Q: The target is a contact-dependent growth inhibition system immunity protein from Pseudomonadota.

Target sequence: MPSSKAELSQFFGAYFHQDWVDEHSSWEQVAEHYAKDSGPLLTRLVASAVAKLSEAPISEKELSAQVQALGCYYWPGTDEGYRSWLRELAAHMLVLAANHSLQSLRP

Starting nanobody, numbered sequentially: EVQLVESGGGVVQPGGSLRLSCAASGSTFGALVMAWYRQAPGKQRELVALISTGGLTNSADSVKGRFTISRVNAKDTVYLQMNSLRPEDTALYYCYMETIGSYEMLEYWGQGTLVTVSS

The two are predicted to dock like this:
Amino acid sequence: MPSSKAELSQFFGAYFHQDWVDEHSSWEQVAEHYAKDSGPLLTRLVASAVAKLSEAPISEKELSAQVQALGCYYWPGTDEGYRSWLRELAAHMLVLAANHSLQSLRP
Amino acid sequence: EVQLVESGGGVVQPGGSLRLSCAASGSTFGALVMAWYRQAPGKQRELVALISTGGLTNSADSVKGRFTISRVNAKDTVYLQMNSLRPEDTALYYCYMETIGSYEMLEYWGQGTLVTVSS
């Protein structure tokens, strides 16, 4: 497995960048865009890394700082909401990754 | 430890309907996805439908429009509503759950429930 930090930094920095709201109206749409760009294998790898981050044995304060340091400009509405959001993001991306194995690139 | 128990399988005529249920027991903290897989005799196990904790769903092309996966909020139960059943839907149907543990993704499988669509 490549380093989880490098994979997460590329994901968050490229897709949840400072101006992400100019391109998408929700984090779900950002994730959908990533899955279409990257395909099912990379999407599942990132989803797994996001899920592992969500379970890191650190405080919500430490987690929010790490997610922001990875280049993420999405804010879940509270600084204590990152763990819950990361779980939802991972789950959402797992479904998106499976879409490709269920059919040939259909919504 | 999570245990998945399926129910609702049976014998049905083509065009009929069945509703499969899967109840999860034990700690489901960290649950991310629940799904239904199936395996027909002599074939590989295949993904039929899945649902995320946030309610996003999808299903295989072969069942799209006929099968619907759903879950009950705040409960660890998932359903598969199967309509317009065909003989090729005959299979052992497995409930599946993927969770995140302390350091790894974990997979849980049910024992399976048999669906037979006989002409």

A: The structures and outcomes here are all computed predictions, with no binding measurements behind them.

Q: What happens with I100->V and E104->Q in the binder's CDR3?

A: I100 rests against target A51, K52 and E55, while E104 only grazes K52. The pair is predicted to be advantageous, and this variant becomes the working design. V100 and Q104 keep the same contacts. Elsewhere, binder F29 stops packing against target R87, which now hydrogen-bonds to the backbone of binder F29 and G30. Valine seems large enough for its site, but neither edit can be credited alone.

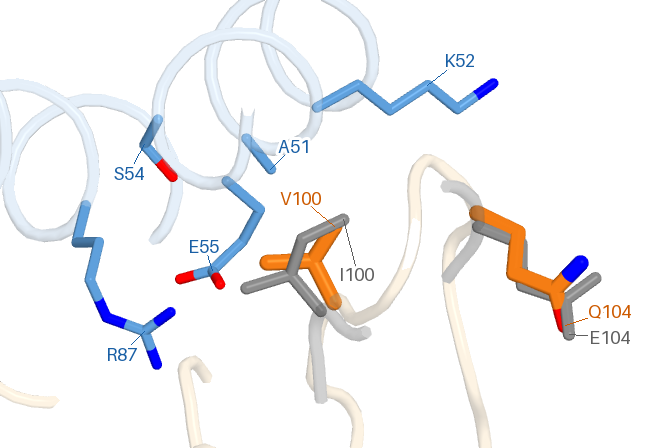
I100->V and E104->Q, with old side chains in gray, new ones in orange, and target residues including A51, K52 and E55 in blue. Dashes in these pictures mark polar contacts in a single prediction; the text goes by what most predictions agree on, which may be fewer bonds.

Q: Building on that, what about I51->V and L56->N in CDR2?

A: Binder I51 just brushes target V95, whereas L56 lies across H92, V95 and L96. Computed binding goes down sharply, and the binder has no reliable placement. Putting a polar amide on that largely hydrophobic patch is a plausible cause, though shortening residue 51 may also unsettle the loop.

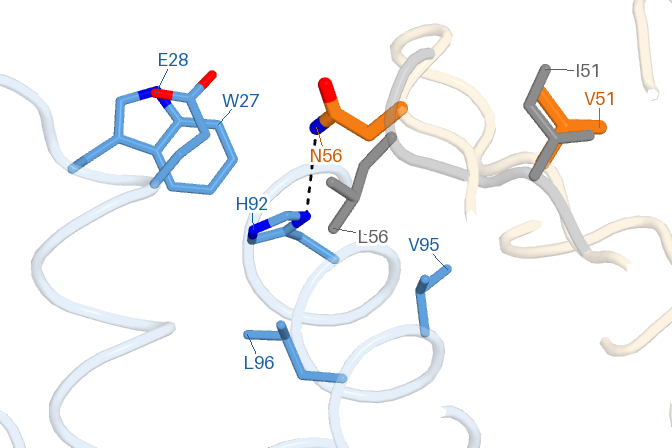
L56->N and I51->V, with target residues including H92, V95 and L96.

Q: How do L32->F and T99->P fare?

A: L32, in the binder's CDR1, nestles against target R87, A91 and L94, and T99 hardly reaches R87. This variant ranks far lower, with no dependable bound structure. The ring may be too bulky against the target helix, or proline may distort CDR3 by restricting its backbone.

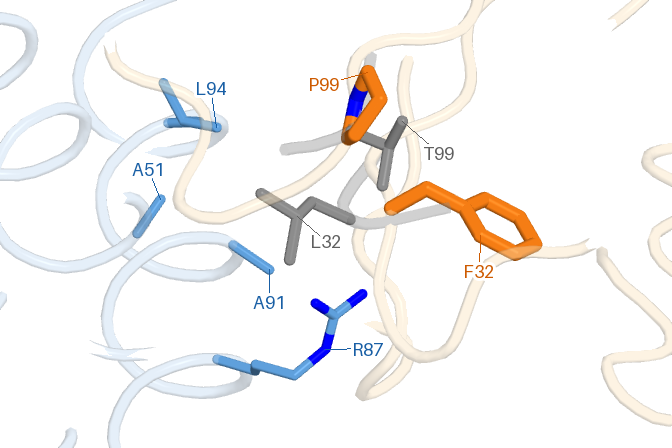
L32->F and T99->P overlaid on the working design's pose, with target R87, A91 and L94.

Q: And a smaller residue there, L32->T, together with Y96->L?

A: This replaces the same leucine, plus a binder tyrosine with no steady target contact. Predicted affinity is much lower, and the docking becomes uncertain. Threonine is shorter and more polar than leucine, so it probably covers target A91 and L94 poorly. Y96 could also matter for the nanobody's own structure.

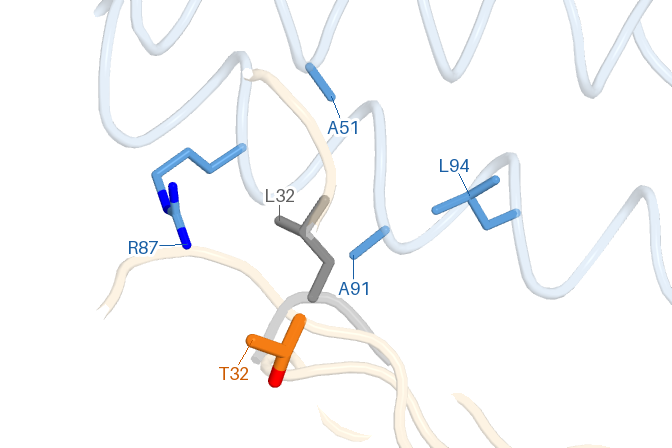
L32->T on the working design's pose, beside target R87, A91 and L94.

Q: What if L32->F is paired with Y103->R?

A: Besides the leucine, this changes binder Y103, which leans on target A56 and P57. The variant comes out far behind in the prediction, without a trustworthy complex. Two poor results with F32 cast suspicion on that ring, but each includes another edit, and losing the tyrosine's packing could hurt too.

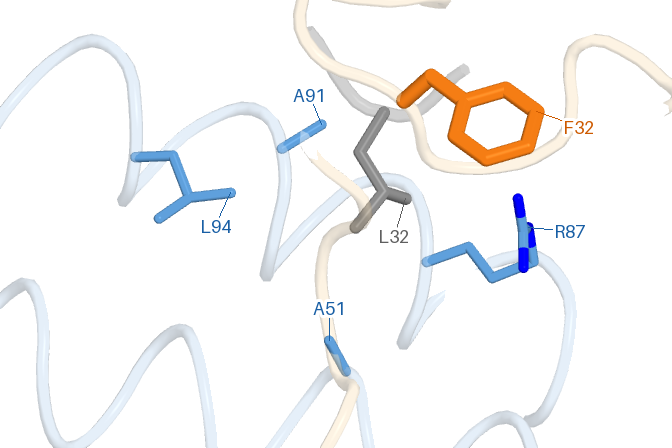
L32->F superimposed on the working design's pose, with target A51, R87, A91 and L94.

Q: What do F29->N and L32->I do?

A: Binder F29 hydrogen-bonds through its backbone to target R87, which L32 also touches. The edits are predicted to be very damaging, leaving the binding position unresolved. Isoleucine is as hydrophobic as leucine but branches nearer the backbone, so position 32 may need leucine's particular shape. Alternatively, removing F29's ring in this way may disturb CDR1.

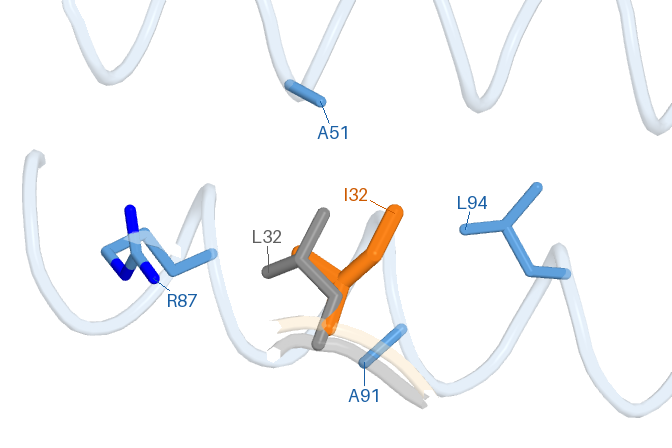
L32->I placed on the working design's pose, near target R87, A91 and L94.

Q: Back in CDR2, what about L50->T with L56->R?

A: These binder leucines share a target helix, L50 covering V95 and A98, and L56 covering H92, V95 and L96. Computed binding falls steeply, and no convincing arrangement emerges. A small polar residue and a long charged one probably make a poor cover for this mostly nonpolar surface.

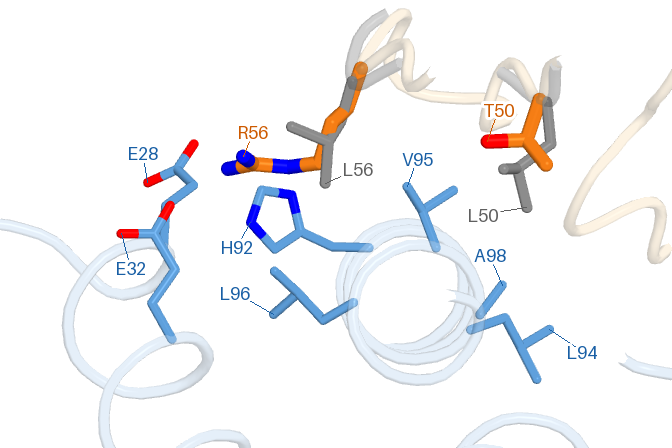
L56->R and L50->T on the working design's pose, with target residues including H92, V95, L96 and A98.

Q: Suppose N58->Y is combined with V100->I?

A: Binder N58 hydrogen-bonds to target N99, and V100 sits against A51, K52 and E55. The variant ranks much lower and cannot be placed with confidence. Since the starting design accommodates I100, tyrosine is the likelier problem, perhaps because it cannot reproduce the amide's hydrogen bond.

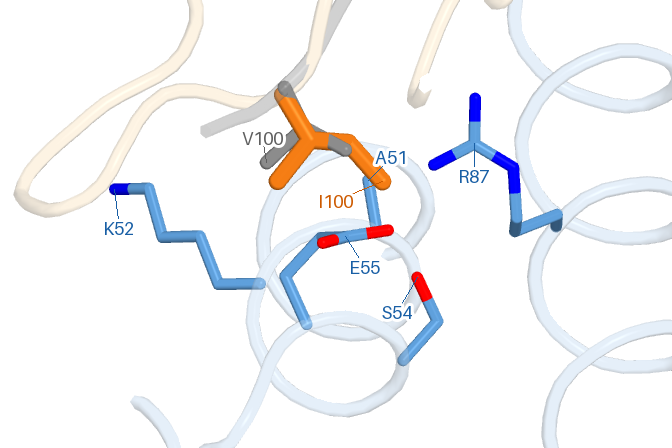
V100->I overlaid on the working design's pose, beside target A51, K52 and E55.

Q: How about N58->W and Y96->D?

A: N58 again brings its bond to target N99, while binder Y96 has no lasting contact. Predicted affinity is lower. W58 still hydrogen-bonds to N99 and packs against target N99 and L102, so bulk can fit here. D96 makes no steady contact. Binder V33 gains packing with target A91 and V95, while binder F29 loses its backbone bond to R87. These contacts do not clearly explain the decline; a charge at 96 might disturb the nanobody itself.

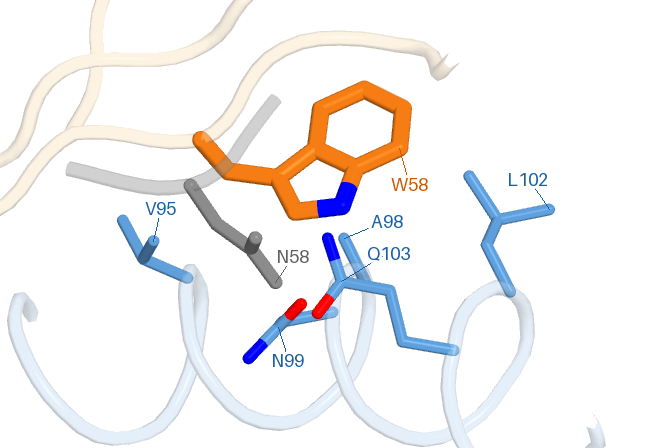
N58->W, with target residues including N99 and L102.

Q: What comes of V33->I and S52->R?

A: Binder V33 touches target L94, and S52 sits against A91. The pair is predicted to be highly damaging, and the interface is no longer well defined. Serine facing alanine suggests a close approach with little room for arginine, although isoleucine's extra carbon could add crowding.

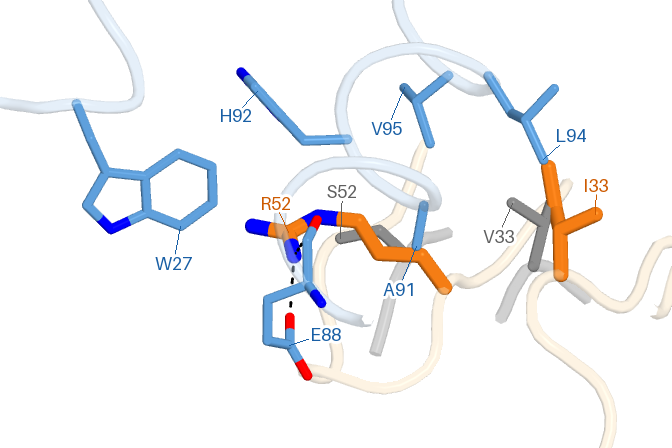
S52->R and V33->I, with target residues including A91 and L94.

Q: And E98->T with Y103->D?

A: Binder E98 forms a salt bridge with target R44, and Y103 contacts A56 and P57. This variant falls far behind in the prediction, with no credible binding mode. Threonine cannot supply the negative charge, and aspartate lacks tyrosine's broad packing surface, so either loss could be responsible.

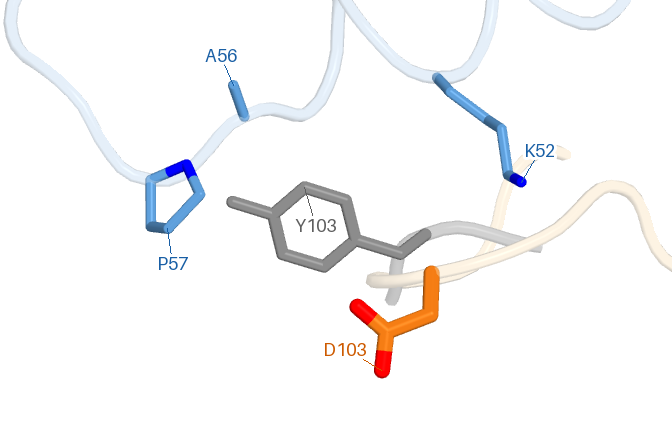
Y103->D, with target K52, A56 and P57.

Q: What happens with F29->Q and L56->F?

A: Binder F29 offers its backbone to target R87, and L56 covers H92, V95 and L96. Computed binding goes up, and both edits join the working design. F56 contacts the same three residues, while Q29 only skims R87, and the backbone bonds from binder positions 29 and 30 disappear. The aromatic ring may cover the patch more fully, which would fit the poor results with asparagine and arginine there. Still, Q29's share cannot be separated out.

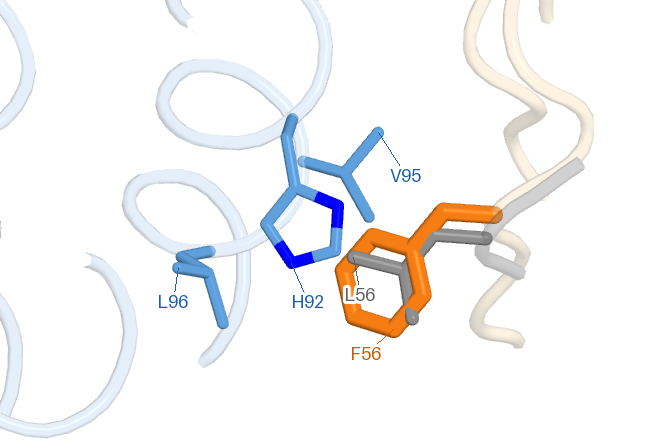
L56->F, with target H92, V95 and L96.

Q: From this working design, what do S52->D and S59->Y give?

A: Binder S52 lies against target A91, and S59 has only a glancing contact with L102. Predicted affinity is far lower, and the binder's position is uncertain. Aspartate may bury a charge beside A91. Like the arginine variant, this suggests that position 52 prefers something small and neutral, though Y59 could contribute.

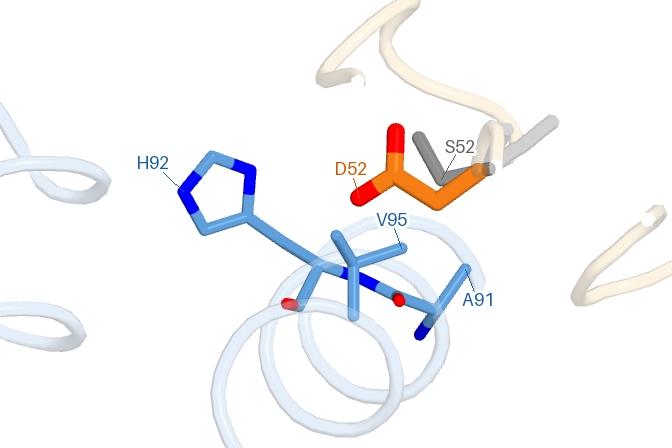
S52->D on the working design's pose, beside target A91, H92 and V95.

Q: How do V33->L and E98->K do?

A: Binder V33 meets target L94, and E98 pairs with target R44. The variant ranks far lower, yielding no reliable complex. Lysine puts a positive charge where glutamate faces arginine, probably turning attraction into repulsion. This variant alone cannot tell that apart from the effect of leucine.

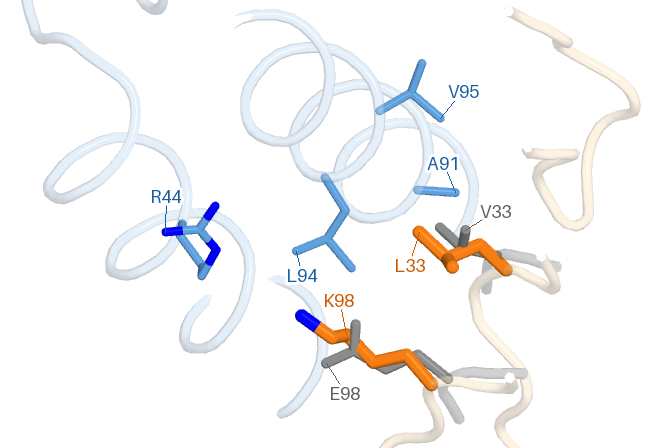
V33->L and E98->K, with target R44, A91, L94 and V95.

Q: What about L50->W and M105->T?

A: Binder L50 now touches target V95, A98 and L102, while M105 lies against S48 and A51. Computed binding drops greatly, and the contacts cannot be assigned with confidence. Tryptophan may overfill the leucine's space, while threonine may fall short of the surface that methionine reaches.

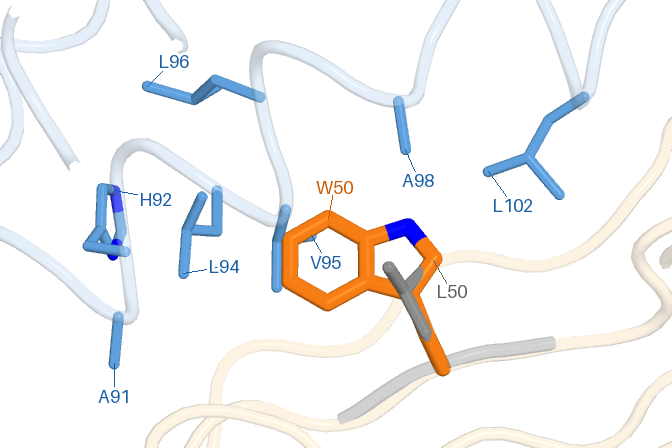
L50->W overlaid on the working design's pose, with target residues including V95, A98 and L102.

Q: And G54->R together with V100->S?

A: Binder G54 has no steady partner, and V100 packs against target A51, K52 and E55. The pair comes out far behind in the prediction. R54 gains packing and a salt bridge with target E88. S100 touches A51 and hydrogen-bonds to its backbone, but gives up K52 and E55. Binder D61 also loses a backbone hydrogen bond with target L102. The new polar contacts may not repay the lost packing and the cost of shedding water, or the loop may need glycine's flexibility.

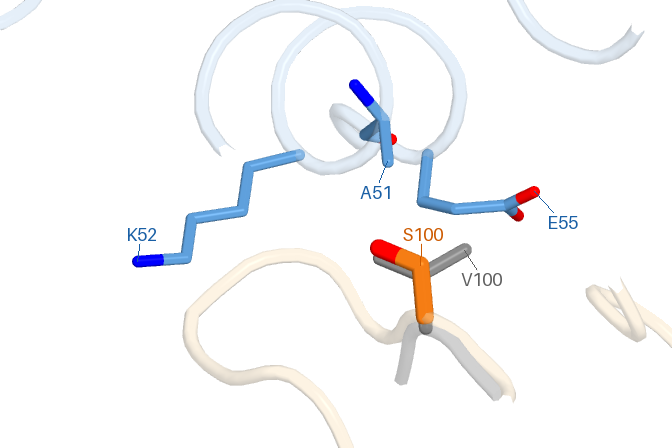
V100->S, with target A51, K52 and E55.

Q: What is the effect of E98->D with Y103->K?

A: Binder E98 bridges to target R44, while Y103 now only brushes K52 and P57. The edits are predicted to be severely damaging, with no settled placement. Aspartate keeps the charge but is one carbon shorter, so reach may matter. Lysine near target K52 could also be repelled.

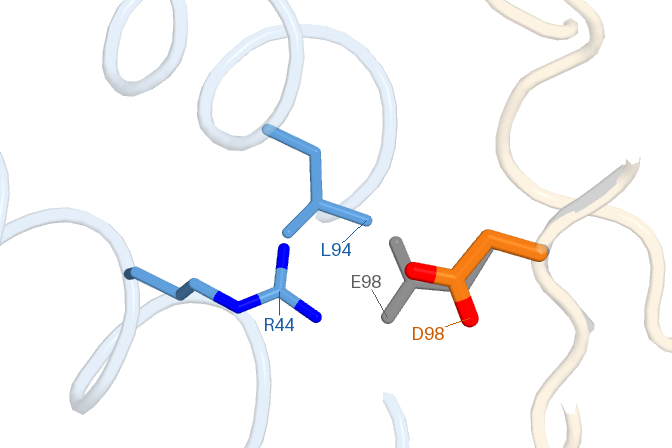
E98->D on the working design's pose, with target R44 and L94.

Q: How does V33->L fare with G101->R?

A: Binder V33 contacts target L94, and G101 scarcely touches E55. The variant ranks lower. L33 still meets L94, and R101 only grazes E55, forming no salt bridge. Binder N58 gains packing with target N99, as does binder Y103 with A56 and P57, but binder L50 and D61 lose their hold on target L102, which may explain the decline. Because L33 permits a defined complex here, E98->K looks the likelier cause of the larger drop when those two are paired.

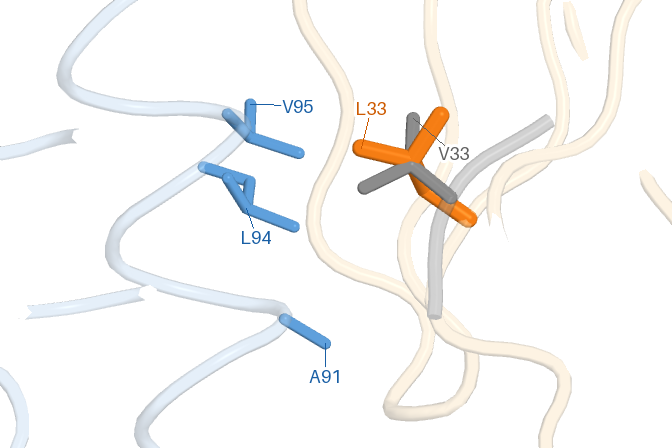
V33->L, with target A91, L94 and V95.

Q: Which design is best overall?

A: The working design carrying F29->Q, L56->F, I100->V and E104->Q ranks far higher than the start, and its interface is predicted with confidence.

Its sequence: EVQLVESGGGVVQPGGSLRLSCAASGSTQGALVMAWYRQAPGKQRELVALISTGGFTNSADSVKGRFTISRVNAKDTVYLQMNSLRPEDTALYYCYMETVGSYQMLEYWGQGTLVTVSS

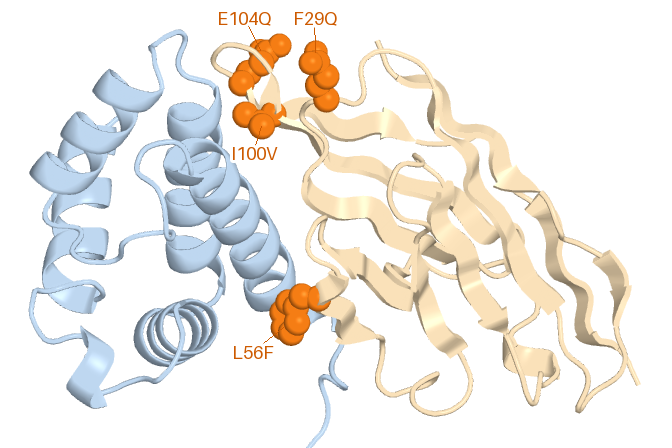
The whole final complex, with the target in pale blue, the binder in pale orange, and side chains that differ from the start as orange spheres.

Q: What does this target want from a binder?

A: The predictions favor closely fitted, mostly hydrophobic cover along the target helix from R87 to L102. That means binder leucine at 32 against R87, A91 and L94, valine at 33 against L94, leucine at 50 against V95, A98 and L102, and phenylalanine at 56 over H92, V95 and L96. A small serine at 52 suits target A91, and asparagine at 58 bonds to target N99. Binder L47, A60 and the D61 backbone also hold target L102.

On the target stretch from R44 to E55, they favor binder glutamate at 98 for the salt bridge, with valine at 100 and methionine at 105 for packing.

Because the edits come in pairs, these individual preferences remain inferences. Overall, the predictions argue against polar replacements for the hydrophobic contacts, reshaping the leucines at 32 and 50, placing a charge at 52, and changing the charge or reach of E98.